Mutating a nanobody against pyruvate formate lyase activating enzyme

The target was pyruvate formate lyase activating enzyme from Methylacidiphilum.

Target sequence: MKVGGIDAFSLIDFPGKTAAVVFTQGCNFRCPYCYVPQLVIPEQYGTLVPMAKVWRFLEARKEKIDGVVITGGEPTIQEDLEEFIWSIKKMGFLVKLDTNGSHPEVLEKLMKTIDYVAMDFKAPLEKYTESTRSTIEKEQITQSISLLLKGNVDYEFRTTFVSEDITFDDFKSMVTTIAGAKKYVLQKFLPASPLVDPSYSTKHPIDLDIIEKWKNYALKKIKKVIIRNY

Starting nanobody, numbered sequentially along the chain: EVQLLESGGGLVQPGGSLRLSCAASGFTFDEYFMSWVRQAPGKGPEWVSGISPSGFRKYYADSVKGRFTISRDNSKNTLYLQMNSLRAEDTAVYYCARTEGGGLGVDYDYRGQGTLVTVSS

Co-folded model of the target and the binder:
């Protein structure tokens, strides 16, 4: 496990739970609006957190907090992710996994063990390569979506909306793709943070009154829709 | 002993920029939530911004969102506040603060002496 950071306490990263947050280093996507370039761009990597320190932090919080969130770049590219999760579960923690959904085979193995999945749904499938600036096959994304829709793990899909990148027609297509989902989170783009593509600092979030209308549309097909960071 | 030393304040015209720094010592910096709190003349303290120990979670008061950027360098034990598009109402003494329990708001266990920011034409 390559850990780029650890936050030993959070009230907001695991829904309804207190949690530690483990940030993995490395990602297979280069989403321009990503606010953690120091976990994504190799030339900007920081010093790794020694695994002994990670284990010490988690051991000290055993029975004191509810869970652990594994996020960062993309946790599913880490070869020993499953072993790390098993160890955390043995300590008595609930586990939330944040993932871009690019490795459905890894997700499928983990769903038997983890307690919550937040899967980023980045764009309409037809725009996925462009939007993630990656070589992703859209079939990998649809397989991960299907696993969550059909599975028994608690989950949410979430999308960060950049006004210049996503139209309402794109949004309608995305809602159709995840129709029947338990939870969809519409996230505000925050351009003030350091970004993978610095030129996105001049891009805009979708206006609140517009995103509220998009939420009302999505509620026709999705059980729960939440607007976040507005 | 815990020490927090702010710097980078000064006089700036409206629309201008300043970068504040806070040098921390006497504790394990990368284990603490850090904040900027400001106090305008004749007013109570106002929480401005906060940043998680790892630096990957950043929080802003509505009054500064989009104009101010918080950051930290854990290898240098330093907290920063980049202030852009400054306004007269941003005039205050700015304090670096170490916080407990998630760090949102004006609650803190240690703060520095502050650095004065004056925005005036």
């Amino acid at each position: 496990m390559k850990v780029g950071g650890i936050d030993a306490f959070s009230l907001i990263d695991f829904p309804g739970k207190t949690a530690a947050v483990v940030f993995t280093q490395g990602c297979n996507f280069r989403c321009p609006y990503c606010y953690v370039p120091q976990l994504v761009i190799p030339e900007q990597y920081g010093t790794l957190v020694p695994m002994a320190k990670v284990w010490r932090f988690l051991e000290a919080r055993k029975e004191k907090i509810d869970g652990v969130v594994i996020t960062g770049g993309e946790p599913t590219i880490q070869e020993d992710l499953e072993e790390f999760i098993w160890s955390i579960k043995k300590m008595g923690f609930l586990v939330k996994l944040d993932t871009n959904g690019s490795h459905p085979e890894v997700l499928e193995k983990l769903m038997k063990t983890i307690d919550y999945v937040a899967m980023d749904f980045k764009a309409p499938l037809e725009k996925y390569t462009e939007s993630t600036r990656s070589t992703i096959e859209k079939e990998q994304i649809t397989q991960s979506i299907s696993l969550l829709l059909k599975g028994n793990v608690d989950y949410e899909f979430r999308t960060t909306f950049v006004s210049e990148d996503i139209t309402f027609d794109d949004f309608k297509s995305m809602v159709t793709t995840i129709a029947g989902a338990k939870k969809y989170v519409l996230q505000k783009f925050l351009p003030a943070s350091p970004l993978v593509d610095p030129s996105y600092s001049t891009k805009h979030p979708i206006d609140l009154d517009i995103i509220e209308k998009w939420k009302n549309y999505a509620l026709k097909k999705i059980k729960k829709v939440i607007i976040r960071n507005y | 002993e815990v020490q927090l030393l702010e710097s980078g304040g000064g006089l700036v015209q409206p629309g201008g920029s300043l970068r504040l720094s806070c040098a921390a010592s006497g504790f394990t910096f990368d284990e603490y939530f850090m904040s900027w709190v400001r106090q305008a003349p004749g007013k109570g303290p106002e929480w401005v911004s906060g940043i998680s120990p790892s630096g990957f979670r950043k929080y802003y008061a509505d009054s500064v969102k989009g104009r101010f950027t918080i950051s930290r360098d854990n290898s240098k034990n330093t907290l920063y506040l980049q202030m852009n598009s400054l306004r007269a109402e941003d005039t205050a003494v700015y304090y670096c603060a170490r916080t407990e329990g998630g760090g949102l708001g004006v609650d803190y266990d240690y703060r520095g002496q502050g650095t004065l920011v004056t925005v005036s034409s």

All structures and binding outcomes here were computed, not measured.

Following L104→K, the target was predicted to be bound less well than by the starting nanobody, which remained the incumbent. L104, in CDR3, had no persistent contact with the target, yet the lysine variant could not be placed reliably. The contacts did not explain the loss.

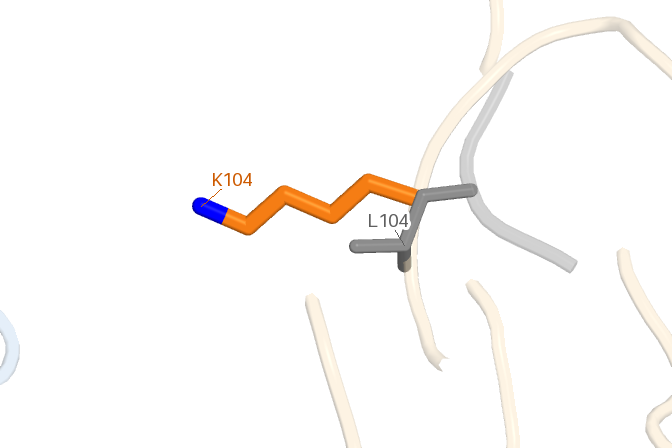
L104→K, with the old side chain gray and the new one orange; target residues, blue in close-ups, are too distant to appear here. Here and below, any dashes link polar atoms that lie close in one sampled model; the text goes by what most predictions agree on, which may be fewer bonds.

The R57→I + K58→M variant was predicted to bind worse than the incumbent. In CDR2, R57 had formed a salt bridge with target D13, hydrogen-bonded to target Y35 and rested on target F23, whereas K58 only grazed target P194. The variant had no well-defined binding mode. Isoleucine cannot replace arginine's polar interactions, which made it the likelier culprit.

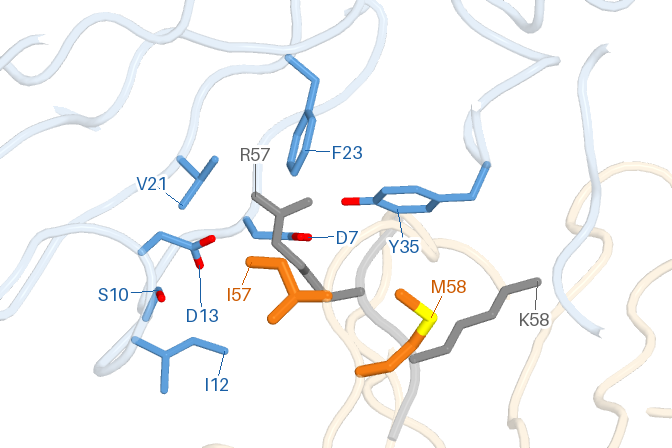
R57→I + K58→M, with target residues including D7, D13, F23 and Y35.

When P53→H + G102→E was introduced, the modelled complex was tighter, and this design became the incumbent. In CDR2, proline had scarcely reached target D7. Histidine packed against target D7 and A8, with a backbone hydrogen bond to D7 and a hydrogen bond to the main chain of A8. Unlike proline, it has a backbone NH and a polar ring to offer an exposed stretch of chain. E102, in CDR3, brushed target F9 through I12, where glycine had made no lasting contact. The contacts pointed to H53, but the mutations were not tested separately.

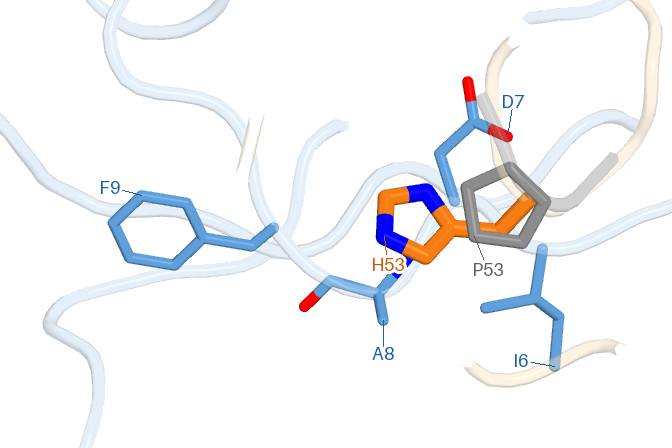
P53→H beside target I6, D7, A8 and F9.

The binder with H53→L + E102→W was a weaker predicted hit than the incumbent. Leucine kept the backbone hydrogen bond to target D7 but lost histidine's packing and its bond to target A8. Tryptophan settled against target F9 and L11, which glutamate had only skimmed. That added hydrophobic contact apparently did not make up for the losses.

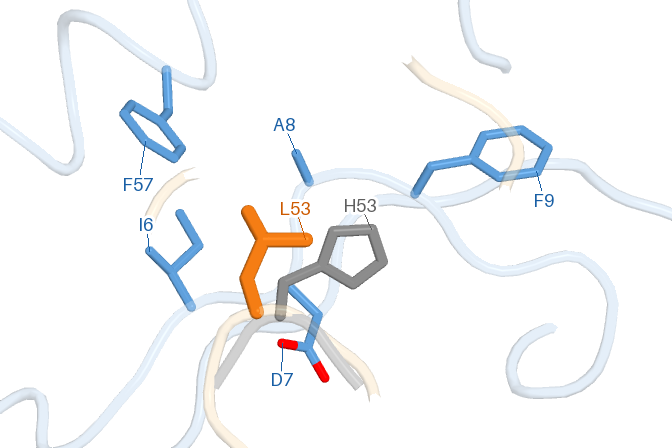
H53→L with target I6, D7, A8, F9 and F57.

For E100→L + G101→A, predicted binding improved greatly over the incumbent, and both CDR3 mutations were carried forward. E100 had lacked a stable partner, whereas leucine packed against target F9. Alanine turned glycine's glancing contact with F9 into packing on target F9 and L11. Binder E102 also gained packing on target I12, although H53 lost its bond to the target A8 backbone. The pair plausibly gave this greasy patch a matching nonpolar surface.

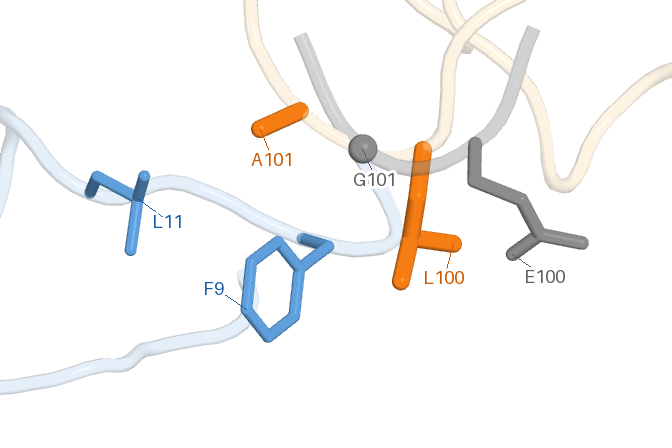
E100→L + G101→A with target F9 and L11.

Following E31→S + H53→T, the target was expected to be bound far less well than by the incumbent. E31, in CDR1, had lain against target A8 and formed a salt bridge with target R61, and serine did neither. Threonine hydrogen-bonded to target D7 and the backbone of I6 and A8, but lacked histidine's packing across D7, A8 and F9. CDR3 also lost contacts with target F9 and L11. New hydrogen bonds seemed a poor exchange for the packing and charge pairing.

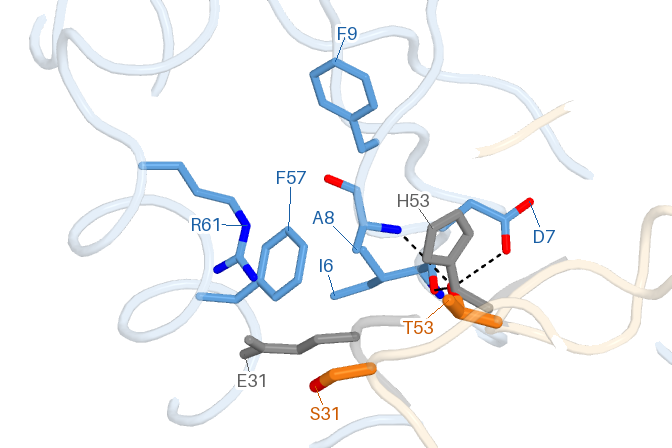
E31→S + H53→T with target I6 through F9, F57 and R61.

The H53→P + F56→L variant was predicted to bind much worse than the incumbent. Proline gave up the backbone hydrogen bond to target D7 and the packing along D7 to F9. Further along CDR2, leucine kept phenylalanine's contacts with target F23, V36, Q38 and L39 but no longer reached G4 and G5. The bridge from binder E31 to target R61 also disappeared. This design alone could not apportion the blame.

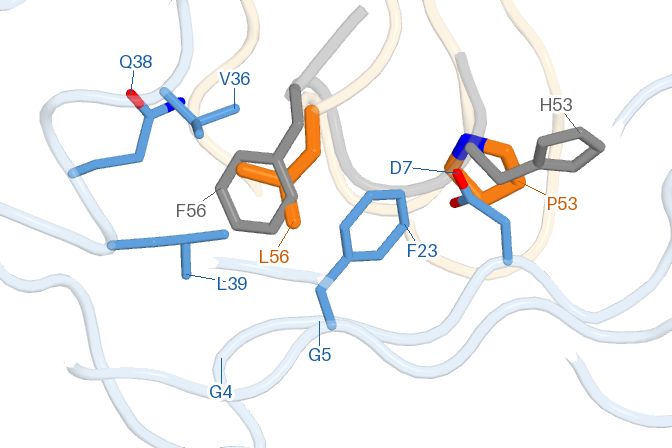
H53→P + F56→L with target G4, G5, D7, F23, V36, Q38 and L39.

When G55→S + L100→P was introduced, the computed complex was far weaker than the incumbent's. In CDR2, serine, like glycine, only grazed target D7, while proline lost leucine's contact with target F9. Binder A101 came away from target L11 and R57 stopped packing on target Y35, although H53 regained its bond to the target A8 backbone. Proline may have bent CDR3 away from the hydrophobic patch.

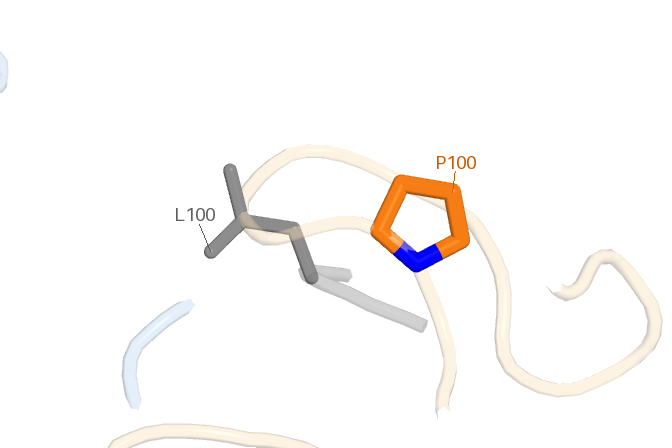
L100→P, with the old binder laid onto the new pose and no target residue near enough to draw.

The binder with H53→P + K58→I was a much weaker predicted hit than the incumbent. Proline packed against target D7, but without the hydrogen bond or histidine's reach to A8 and F9. Isoleucine lost only lysine's light touch on target S193 and P194. Binder Y59 gained packing on target I12, while the bridge to target R61 and packing on target G4 and Y35 were lost. Suspicion fell on the proline shared with the earlier H53→P + F56→L design.

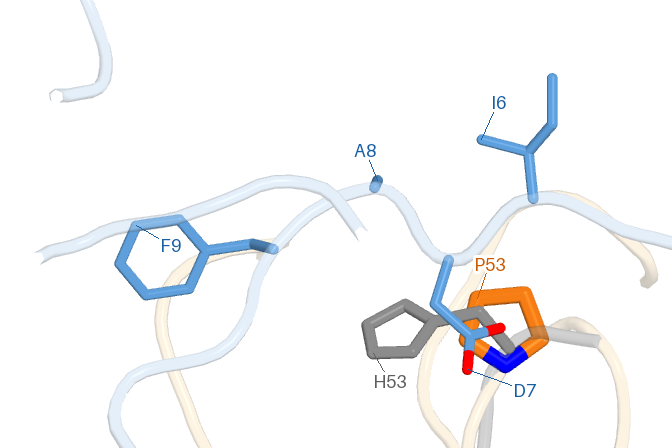
H53→P with target I6, D7, A8 and F9.

For R57→S + E102→Y, predicted binding deteriorated sharply relative to the incumbent. Serine lost arginine's salt bridge to target D13 and its hold on Y35. E102 had been hydrogen-bonding to target S10 and the L11 backbone and packing on S10 and I12, despite the like charge of D13 nearby, and tyrosine merely brushed target F9. Both mutations removed polar interactions, so either could have been costly.

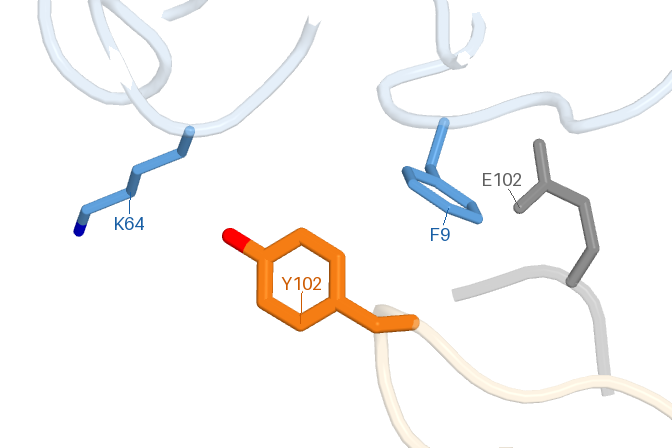
E102→Y with target F9 and K64, the old binder laid onto the new pose.

Following H53→P + L100→E, the target was predicted to be bound far more weakly. Proline made only faint contact with target I6 and D7, glutamate left target F9, and the bridge to target R61 was lost again. These reversions presumably loosened CDR2 and CDR3 together, a carboxylate being a poor partner for a phenyl ring.

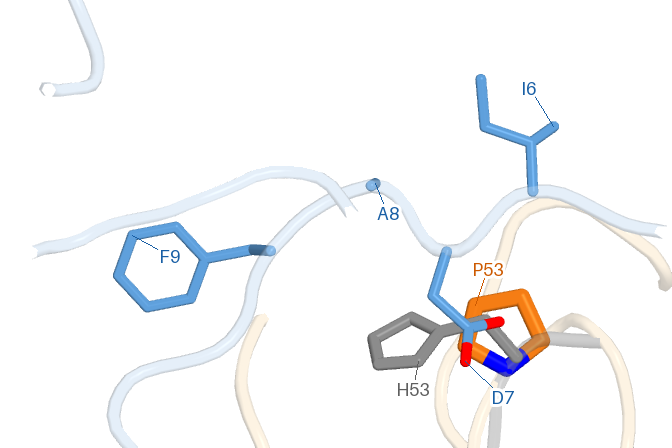
H53→P alongside target I6 through F9.

The S52→T + S54→E variant was expected to bind far worse, and no trustworthy complex emerged. Both CDR2 serines had hydrogen-bonded to target D7, with S54 also lying against target G5. Larger side chains may not have fitted, and glutamate would have brought a negative charge close to the aspartate.

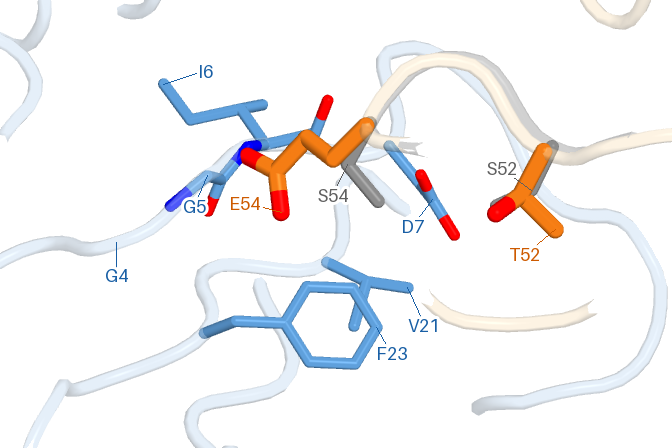
S52→T + S54→E laid onto the earlier design's pose, with target G4 through D7, V21 and F23.

When F56→L was introduced alone, the modelled complex was tighter, and this design became the incumbent. Leucine kept the packing on target F23, Q38 and L39 and gave up G4, G5 and V36. Binder R57 lost its hydrogen bond to target Y35 but gained a salt bridge to target D7, and framework K65 came to rest on target A192. The smaller side chain may have let its neighbours settle better. This result also implicated proline in the earlier H53→P + F56→L loss.

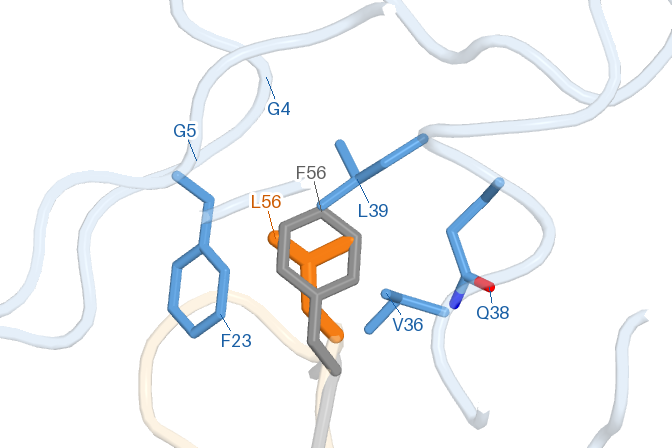
F56→L with target G4, G5, F23, V36, Q38 and L39.

The binder with L100→W was a weaker predicted hit than the incumbent. Tryptophan still lay against target F9, but binder E31 and K65 lost their packing on target A8 and A192, respectively. The bulkier ring perhaps shifted how the nanobody sat.

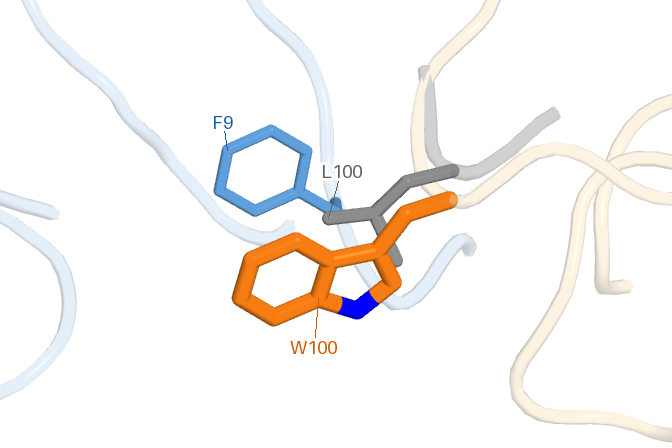
L100→W beside target F9.

For H53→R + A101→W, computed binding deteriorated greatly, and the variant could not be positioned with confidence. H53 had fitted against target D7 and A8, hydrogen-bonding to D7 and the F9 backbone, while A101 had nestled against target F9 and L11. Crowding at either site was a plausible cause.

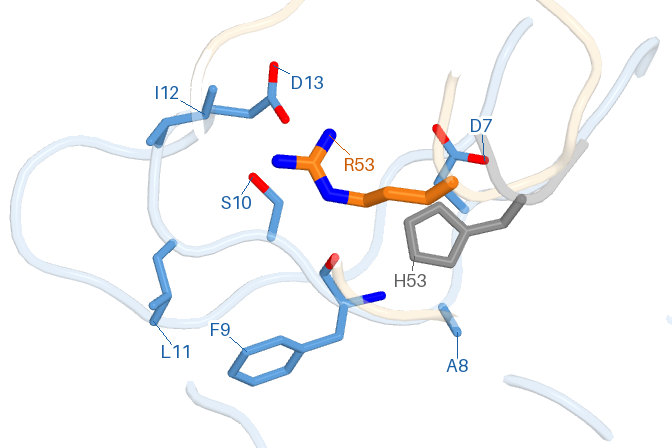
H53→R with target D7 through D13.

Following R57→L, the target was expected to be bound far less well, and the binding mode was uncertain. Arginine had bridged to target D7 and D13 while packing against F23 and Y35. Leucine could offer the aromatic rings a nonpolar surface, but had nothing for the carboxylates.

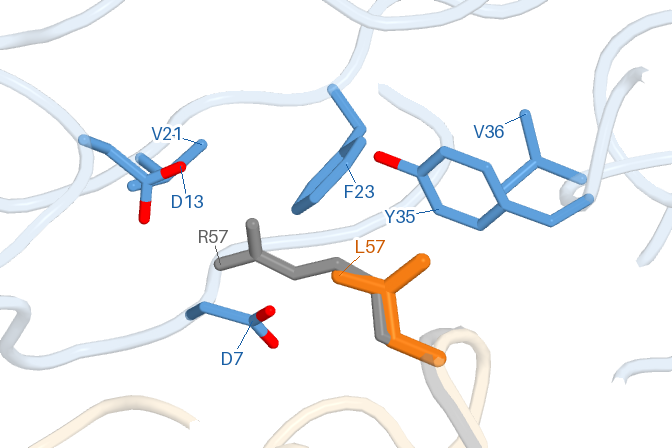
R57→L laid onto the earlier design's pose, with target residues including D7, D13, F23 and Y35.

The R57→Y variant was predicted to bind much worse than the incumbent, again without a reliable placement. Tyrosine can both pack and hydrogen-bond, but cannot form salt bridges with target D7 and D13. Arginine's positive charge and reach therefore seemed to be what this site needed.

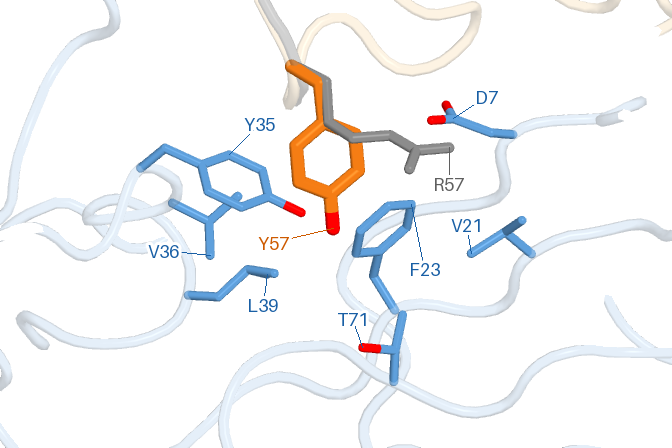
R57→Y laid onto the earlier design's pose, with target residues including D7, F23, Y35 and L39.

The best design overall carried P53→H + F56→L + E100→L + G101→A + G102→E. Its interface was modelled with confidence, and it was predicted to bind far better than the starting nanobody.

Final sequence: EVQLLESGGGLVQPGGSLRLSCAASGFTFDEYFMSWVRQAPGKGPEWVSGISHSGLRKYYADSVKGRFTISRDNSKNTLYLQMNSLRAEDTAVYYCARTLAEGLGVDYDYRGQGTLVTVSS

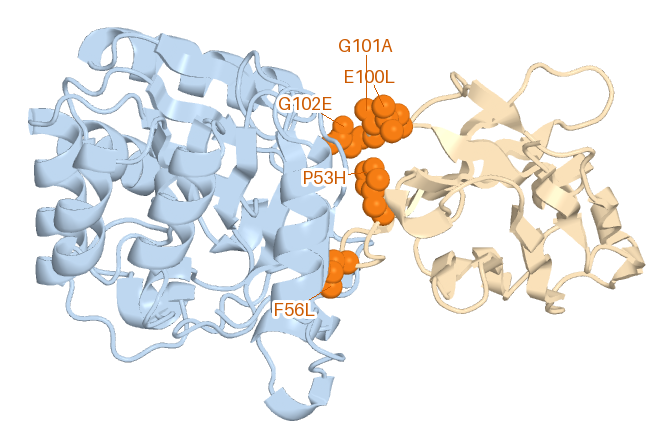
The whole final complex, with the target pale blue, the binder pale orange and side chains that differ from the start as orange spheres.

The predictions favored a binder whose CDR2 gathered around target D7: small hydrogen-bonding serines at 52 and 54, histidine at 53 along target D7 to F9, and arginine at 57 pairing with target D7 and D13. Leucine did better than phenylalanine at binder position 56, against target F23, Q38 and L39. In CDR3, the predictions favored modest nonpolar side chains, L100 and A101, lying on target F9 and L11, with E102 hydrogen-bonding to the same loop. Binder D30 and E31 paired with target K53 and R61, though their contributions were never isolated. The predictions argued against replacing R57, returning proline to 53, or putting tryptophan at 100 or lysine at 104. Less directly, through paired mutations, they also disfavored enlarging the serines or A101 and placing proline or glutamate at 100.